Side-chain replacements in an antibody Fv against a NIPSNAP domain-containing protein

The target was a NIPSNAP domain-containing protein: MPVIFEVLQYTLKKGTGHQFHSVMLNESIPLHVECGLKVVNFGNSLDNSDKYFLIRSFSDIGTMEQKLESFYASDKWRNGPRTAIVSMIEESHRVLLDEFNF

The starting Fv, numbered sequentially along each chain: VH: QVQLVQSGAEVKKPGASVKVSCKASGYTGTGYQMHWVRQAPGQGLEWMGYISPYGTIKKYNEKFKGKATMTSDTSASTAYMELSSLRSDDTAVYYCARYDLFPDEFDYWGQGTTVTVSS VL: DIVMTQSPSTLSASVGDRVTITCKASQSVGNWLAWYQQKPGKAPKLLISDTSNLMSGVPSRFSGSGSGTEFTLTISSLQPDDFATYFCQQYYNEPLTFGQGTKLEIK

Predicted starting complex, target first:
């Protein structure tokens, strides 16, 4: 079955890139792992720390929809890193890819 | 610029059905839920439910189970809501609204589709 | 279902007035509350999310406050463009529910 890759690009509020990464590294990514979401990679853009990427993978579209909806509805997300993360994001863009050689 | 364009007004007799469409235009992605909200004449807003972009998740307000059926066609960037066994109290404006799971907000609304049910 | 009750149902005011609209929830919704503006024949427009987070492009005369079961939308100095119907909406639990609306009319 083809693997689905979700590529997210965030534009962050000016000057928040390092703080955002700290929340991702210490709170959001560990919570993803705990909730069974596969994070392929994440980090600040090399040429602008206020640009950020997150890549997640899923076995199929249905699994992606179920896992993401469950994750963002969970108490651990809503009472955990959500407020900090949402406050730093100005824009979000999303691309879904099927089988790709990275 | 993202825009949600709904199908035109409908006049139906009791017992008929109607299918309202909601087409996303612009560079809208497929990562949002499509919600349906109705507003009876002179009344407030009622949430009817939502469909996920690929249609693998559908949730209905219990009030509208059996009345409303939501579907989507991702290749056409279009969501649909069908109302069955129409009654006069189904007369309302029906809105589609795009809901971003993150950060949990309705960022775009359709212009509304007026459905009138009269004998 | 979480019932959202707005007061007043109708509010008459003049340009320049400060107005306040209240929304009460039948049980706690935390801060998961939004405010919408709706003009006749048009879809609702989101003004405020997360109780007090002003949406981009919304004038700063709009503000929101509250938590739990009681919430307030305030317009500090009414402008002609502000005469509309206002709705609160909770998104704490499904079904998502709206207040019955407050019609803001010119005095």

All structures here were computed rather than measured, so every effect on binding should be read as a prediction.

1. Here heavy G55R, in CDR-H2, lowered predicted binding relative to the starting design, which served as the first reference. Glycine had only grazed target E65, and arginine did no more, although heavy P53 now rested against that glutamate. The contacts did not explain the loss. Glycine allows backbone angles that other residues adopt with difficulty, so the loop may have needed that freedom. The replacement was dropped.

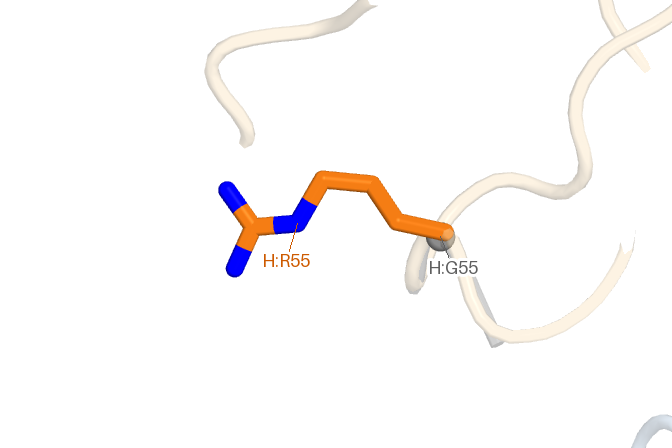
Heavy G55R, with no target residue near enough to draw; close-ups show the old side chain in gray, the new one in orange and target residues in blue. Throughout, dashed lines are the polar contacts of just the one model drawn; the text counts only contacts that most of the models share.

2. All told, the light D50T mutant was predicted to bind the target much as the reference did. In CDR-L2, aspartate had formed a salt bridge with target R82, which the uncharged threonine scarcely reached. Light Y92 also lost its backbone hydrogen bond to target R78, while heavy T30 gained contact with target L8. The salt bridge appeared dispensable, perhaps because heavy D104 also paired with target R82. The reference stayed as it was.

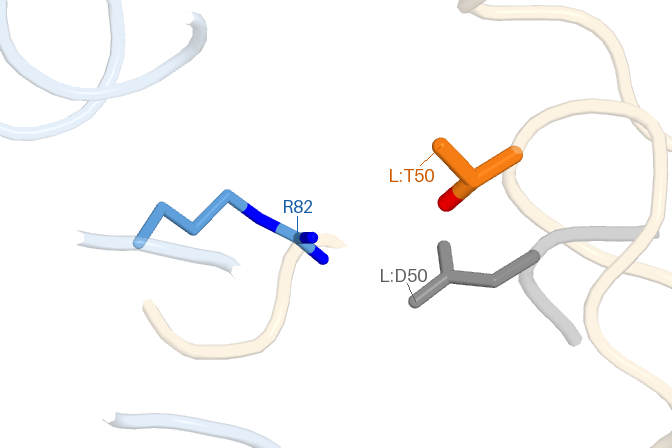
Light D50T beside target R82.

3. In this binder, heavy L101K did not appreciably alter predicted binding. The CDR-H3 leucine had lain against target E69, whereas lysine lay against target Y72 and formed no salt bridge. Its long hydrocarbon stem probably let it trade one modest contact for another. Leucine was retained.

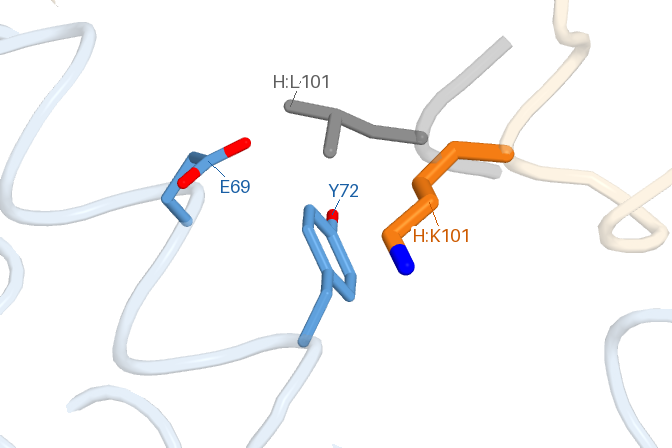
Heavy L101K with target E69 and Y72.

4. The complex between the target and the heavy Y54L mutant was modelled as less tight than the reference. In CDR-H2, tyrosine had touched target I61, E65 and L96, with a backbone hydrogen bond to E65. Leucine kept all of this except the contact with target L96. A shorter, branched side chain may have fitted this partly polar surface less well, though the missing contact was not necessarily the cause. Tyrosine stayed.

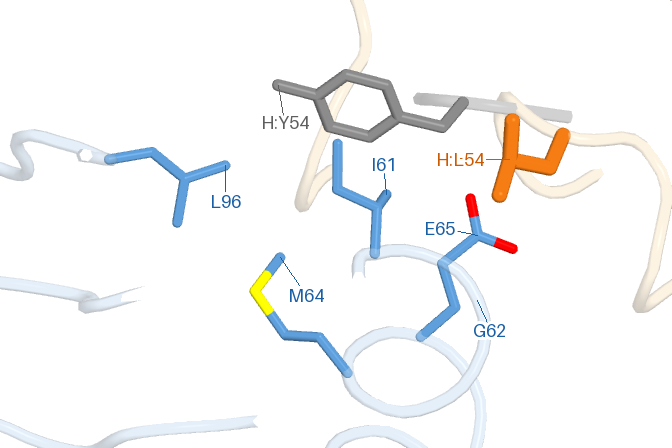
Heavy Y54L among target I61, G62, M64, E65 and L96.

5. Following heavy G31P, the complex was predicted to be more stable. The CDR-H1 glycine had hardly met target R94, but the proline ring settled against both R94 and L68 of the target. Nearby, heavy Y27 gained a hydrogen bond to the backbone of target R94, and heavy G29 a backbone hydrogen bond to target S92. Heavy S52 also closed in on target E65. Proline adds nonpolar surface and restricts the backbone, so it plausibly filled a gap while holding the loop against the target's strand. This mutant became the reference.

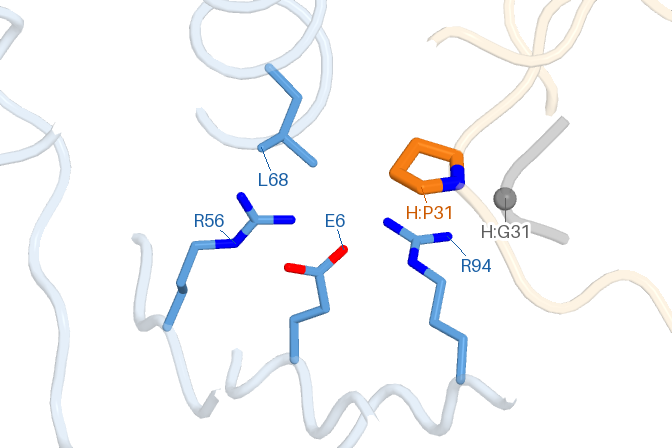
Heavy G31P with target E6, R56, L68 and R94.

6. Here heavy P31A together with heavy Y54L lowered predicted binding sharply. Alanine touched target R94 and made a backbone hydrogen bond to it, but missed target L68, and leucine again missed target L96. The hydrogen bonds from heavy Y27 and G29 to the target's strand disappeared, as did contact between heavy L101 and target Y72. Since heavy Y54L alone had cost less in mutant 4, removing the proline probably added to the damage. Neither replacement was kept.

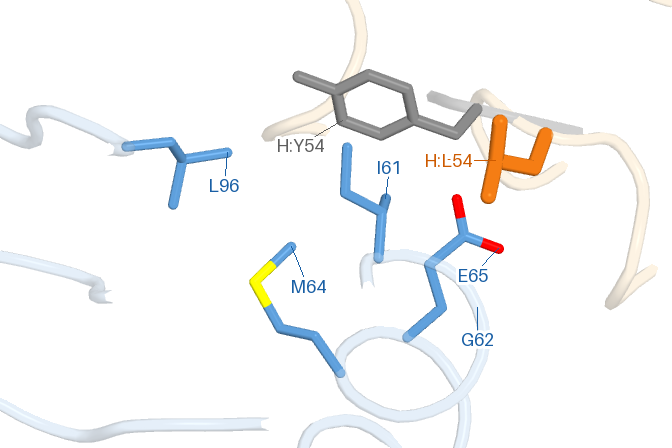
Heavy Y54L with target I61, G62, M64, E65 and L96.

7. All told, the light W32Q mutant was expected to bind more weakly. The CDR-L1 tryptophan had lain against target R78 and R82, while glutamine kept only R82. Light N31 gained a hydrogen bond to target T83 and light Y92 leaned on target R78, but heavy Y27 and G29 lost their strand hydrogen bonds and heavy P31 left target L68. A broad aromatic face suits arginine, and a small amide was probably a poor substitute. The reference was unchanged.

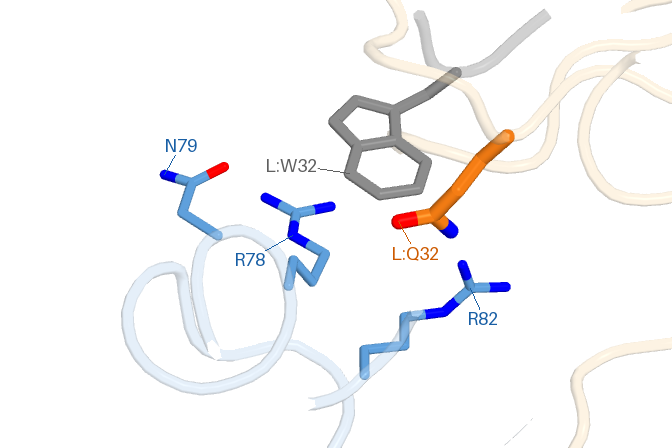
Light W32Q near target R78, N79 and R82.

8. In this binder, light W32Q combined with light Y92W left predicted binding about level. Glutamine again touched only target R82. In CDR-L3, however, the new tryptophan rested on target R78 and made a backbone hydrogen bond to it, where tyrosine had merely brushed it. Light N31 and N93 gained hydrogen bonds to target T83 and R78, respectively, and the CDR-H1 losses of mutant 7 recurred. Comparison with that mutant suggested that light Y92W compensated by restoring a large aromatic surface beside target R78. The pair was not carried forward.

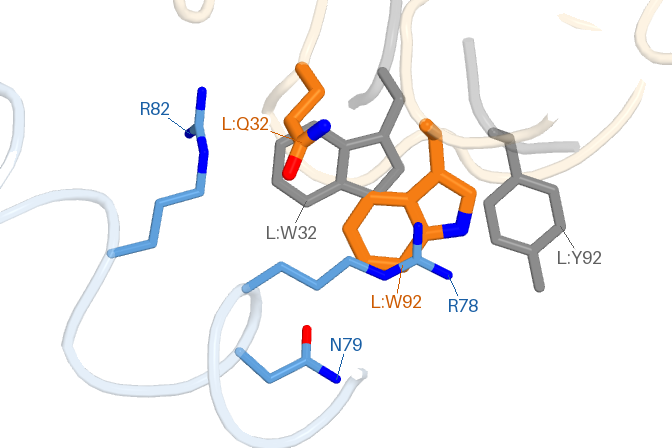
Light W32Q and Y92W near target R78, N79 and R82.

9. The mutant carrying heavy I57V and heavy L101N was computed to hold the target less tightly than the reference. In CDR-H2, valine preserved the isoleucine's contacts with target E65, Q66 and E69. In CDR-H3, leucine had by now been touching target L68 and Y72, and asparagine only skimmed Y72. The strand hydrogen bonds and the contact of heavy P31 with target L68 were lost, although heavy T56 gained target E65 and Q66, and light Y92 gained target R78. Reduced nonpolar bulk was a plausible cause, but neither replacement was tested alone. Both were dropped.

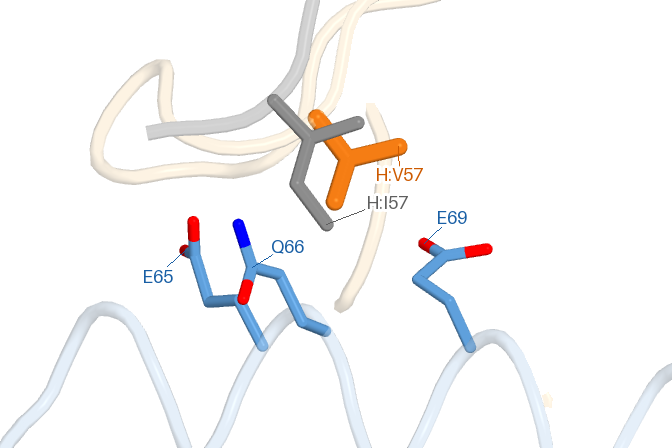
Heavy I57V against target E65, Q66 and E69.

10. Following heavy F102S and light Y91F, the modelled complex was far less stable. The CDR-H3 phenylalanine had occupied a hydrophobic patch formed by target Y72, W77, I85, V86 and I89, of which serine reached only Y72. In CDR-L3, light position 91 lost its backbone hydrogen bond to target R78. The hydrogen bonds of heavy Y27 and G29 also went, and heavy P31 exchanged its contact with target L68 for a backbone hydrogen bond to target R94. Leaving the patch to a small polar residue seemed the likeliest cause, though the pairing prevented a firm assignment. The reference stood.

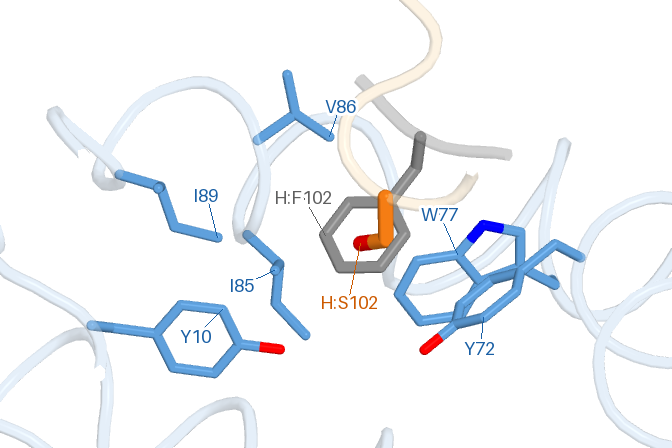
Heavy F102S among target Y10, Y72, W77, I85, V86 and I89.

11. Here heavy G55Q with heavy I57T greatly lowered predicted binding. Glutamine, like glycine, stayed at the fringe of target E65. Threonine kept target Q66 and E69 but gave up the isoleucine's contact with target E65. Heavy Y54 parted from target L96, and the CDR-H1 strand hydrogen bonds were lost. The result agreed with the preference for glycine inferred from mutant 1, although a smaller, more polar residue at heavy 57 could also have contributed. Neither was retained.

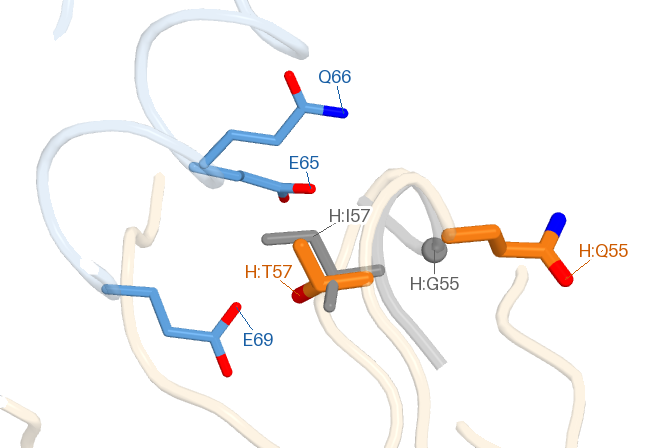
Heavy I57T and G55Q with target E65, Q66 and E69.

12. All told, the mutant with heavy P103F and light N31I was predicted to bind more strongly. In CDR-H3, phenylalanine kept the proline's backbone hydrogen bond to target R82 and its contact with target V86. Light position 31, in CDR-L1, made no lasting target contact before or after, and heavy L101 withdrew from target L68 and Y72. These contacts did not account for the gain. A larger nonpolar side chain near target V86 may have helped, but neither replacement could be credited alone. Both entered the new reference.

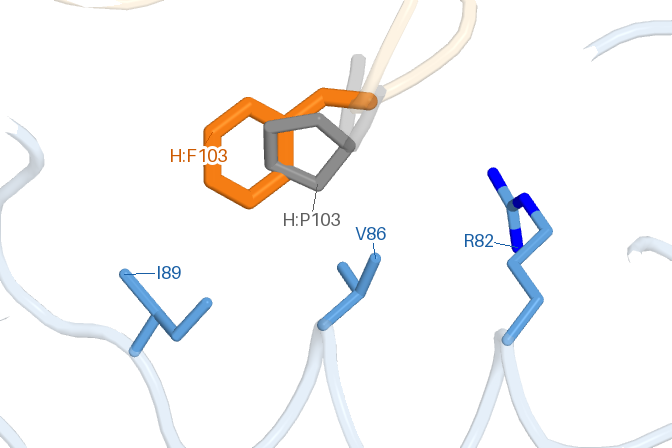
Heavy P103F beside target R82, V86 and I89.

13. In this binder, heavy Y99K plus light Y91F made little difference to predicted binding. The CDR-H3 tyrosine had only glanced off target R78, and lysine made no persistent contact. This time light F91 kept the backbone hydrogen bond to target R78. Heavy Y54 gained target M64 and heavy L101 gained target L68 and E69, while heavy Y27 and G29 lost their hold on target S92, H93 and R94. The tolerance of light Y91F here pointed further toward heavy F102S as the main liability in mutant 10. The reference did not change.

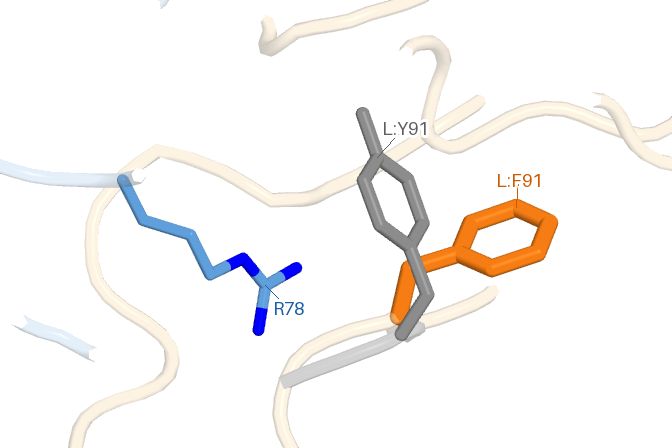
Light Y91F beside target R78.

14. The complex between the target and the heavy G29D mutant was modelled as about as tight as the reference. Aspartate preserved the CDR-H1 backbone hydrogen bond to target S92 and added contact with target S92 and H93, while heavy Y27 lost its own contact with H93. The exchange apparently balanced out, and glycine was kept.

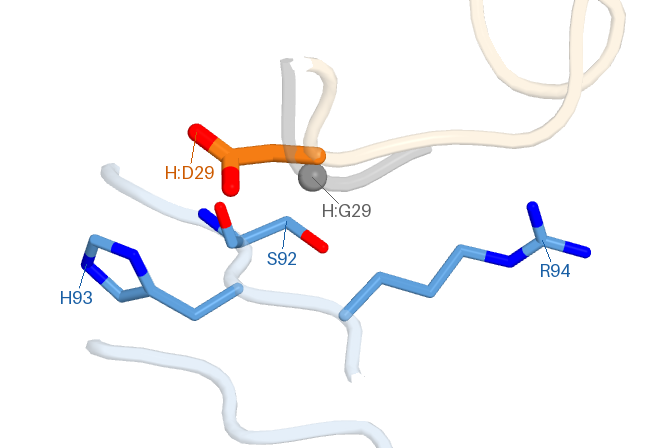
Heavy G29D along target S92, H93 and R94.

15. Following heavy P53S and heavy F102L, the complex was predicted to be more stable. The CDR-H2 proline had scarcely engaged target E65, whereas serine hydrogen-bonded to it through both backbone and side chain. Unlike proline, serine has an amide hydrogen and a hydroxyl to offer a carboxylate. Leucine kept target Y72 and V86 but gave up W77, I85 and I89. Heavy F103 took over the contact with target I89, and heavy S52 no longer pressed against target E65. The new hydrogen bonds may have supplied the gain while the hydrophobic patch stayed adequately covered, but the effects were not separated. Both replacements joined the reference.

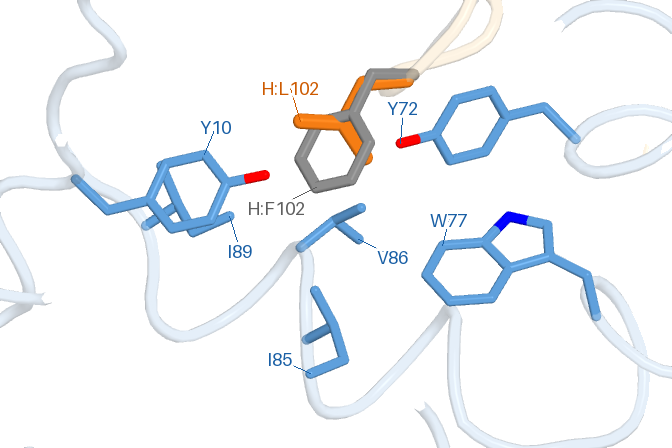
Heavy F102L among target Y10, Y72, W77, I85, V86 and I89.

16. Here heavy D104E kept predicted binding steady. The CDR-H3 aspartate had formed salt bridges with target R78 and R82, and glutamate did the same. The flexible arginines presumably accommodated the extra methylene group. Aspartate remained in the reference.

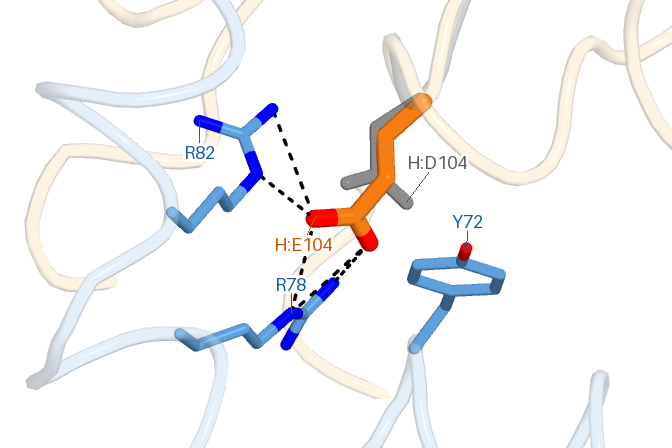
Heavy D104E with target Y72, R78 and R82.

17. All told, the heavy I57L mutant was expected to bind about as well as the reference. Leucine covered target E65, Q66 and E69 as isoleucine had, and heavy T56 gained contact with target E65. With size and nonpolar character conserved, the position of the branch seemed to matter little. The replacement was not adopted.

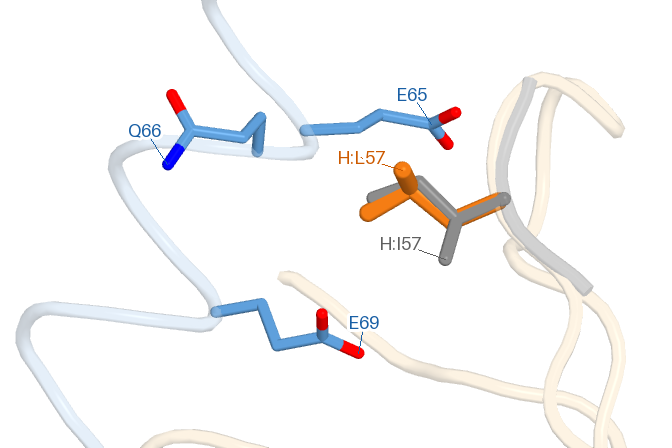
Heavy I57L against target E65, Q66 and E69.

18. In this binder, heavy Y54K did not noticeably alter computed binding. Lysine kept the contacts with target I61 and E65 and the backbone hydrogen bond to E65, but lost target L96. Leucine had shown the same pattern in mutant 4 and fared worse, so that lost contact could not by itself explain the earlier result. A flexible, positive side chain near target E65 may have compensated, or the intervening replacements may have made the position more forgiving. Tyrosine was retained.

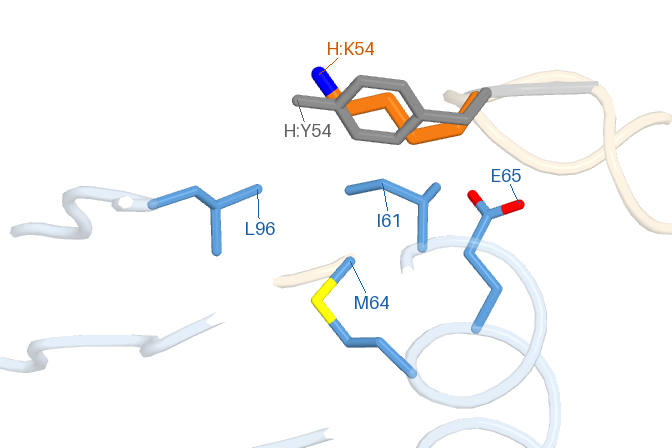
Heavy Y54K with target I61, M64, E65 and L96.

The best design overall was mutant 15, which carried heavy G31P, P53S, F102L and P103F together with light N31I. It was predicted to bind far better than the starting Fv, and its interface was modelled with confidence.

Its sequence was: VH: QVQLVQSGAEVKKPGASVKVSCKASGYTGTPYQMHWVRQAPGQGLEWMGYISSYGTIKKYNEKFKGKATMTSDTSASTAYMELSSLRSDDTAVYYCARYDLLFDEFDYWGQGTTVTVSS VL: DIVMTQSPSTLSASVGDRVTITCKASQSVGIWLAWYQQKPGKAPKLLISDTSNLMSGVPSRFSGSGSGTEFTLTISSLQPDDFATYFCQQYYNEPLTFGQGTKLEIK

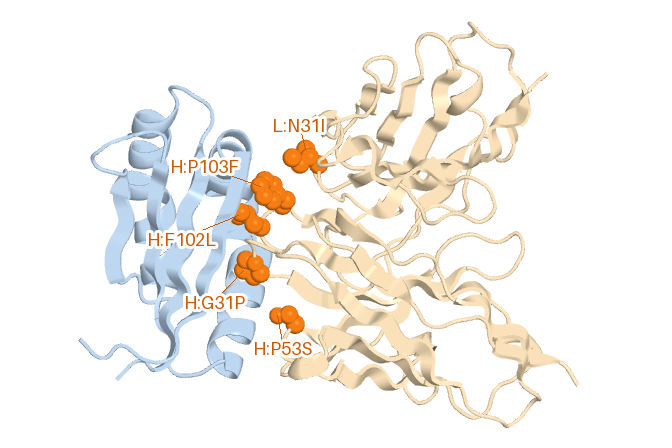
The whole final complex, with the target in pale blue, the binder in pale orange and the side chains that differ from the start as orange spheres.

The predictions favored hydrogen-bond donors around the target's helical glutamates. Heavy S52, S53, T56 and the backbone of Y54 engaged target E65, while heavy Q33 and Y50 engaged target E69, with isoleucine or leucine at heavy 57 lying across both. Beside the target's strand they favored proline at heavy 31, the only replacement to improve predicted binding on its own against the reference. It met target L68 and R94 and was accompanied by hydrogen bonds from heavy Y27 and G29.

The patch around target Y72, V86 and I89 was best served by sizeable nonpolar residues, leucine at heavy 102 with phenylalanine at heavy 103. Target R78 and R82 were matched by an acid of either length at heavy 104 and by tryptophan at light 32, whose loss a tryptophan at light 92 could offset. Threonine at light 50, aspartate at heavy 29 and lysine at heavy 54 or 101 were tolerated without benefit.

The predictions argued against replacing the glycine at heavy 55, placing leucine at heavy 54, or removing light W32 without compensation. On the less direct evidence of paired replacements, they also disfavored alanine at heavy 31 and smaller or small polar residues at heavy 57, 101 and 102, namely valine or threonine, asparagine, and serine, respectively.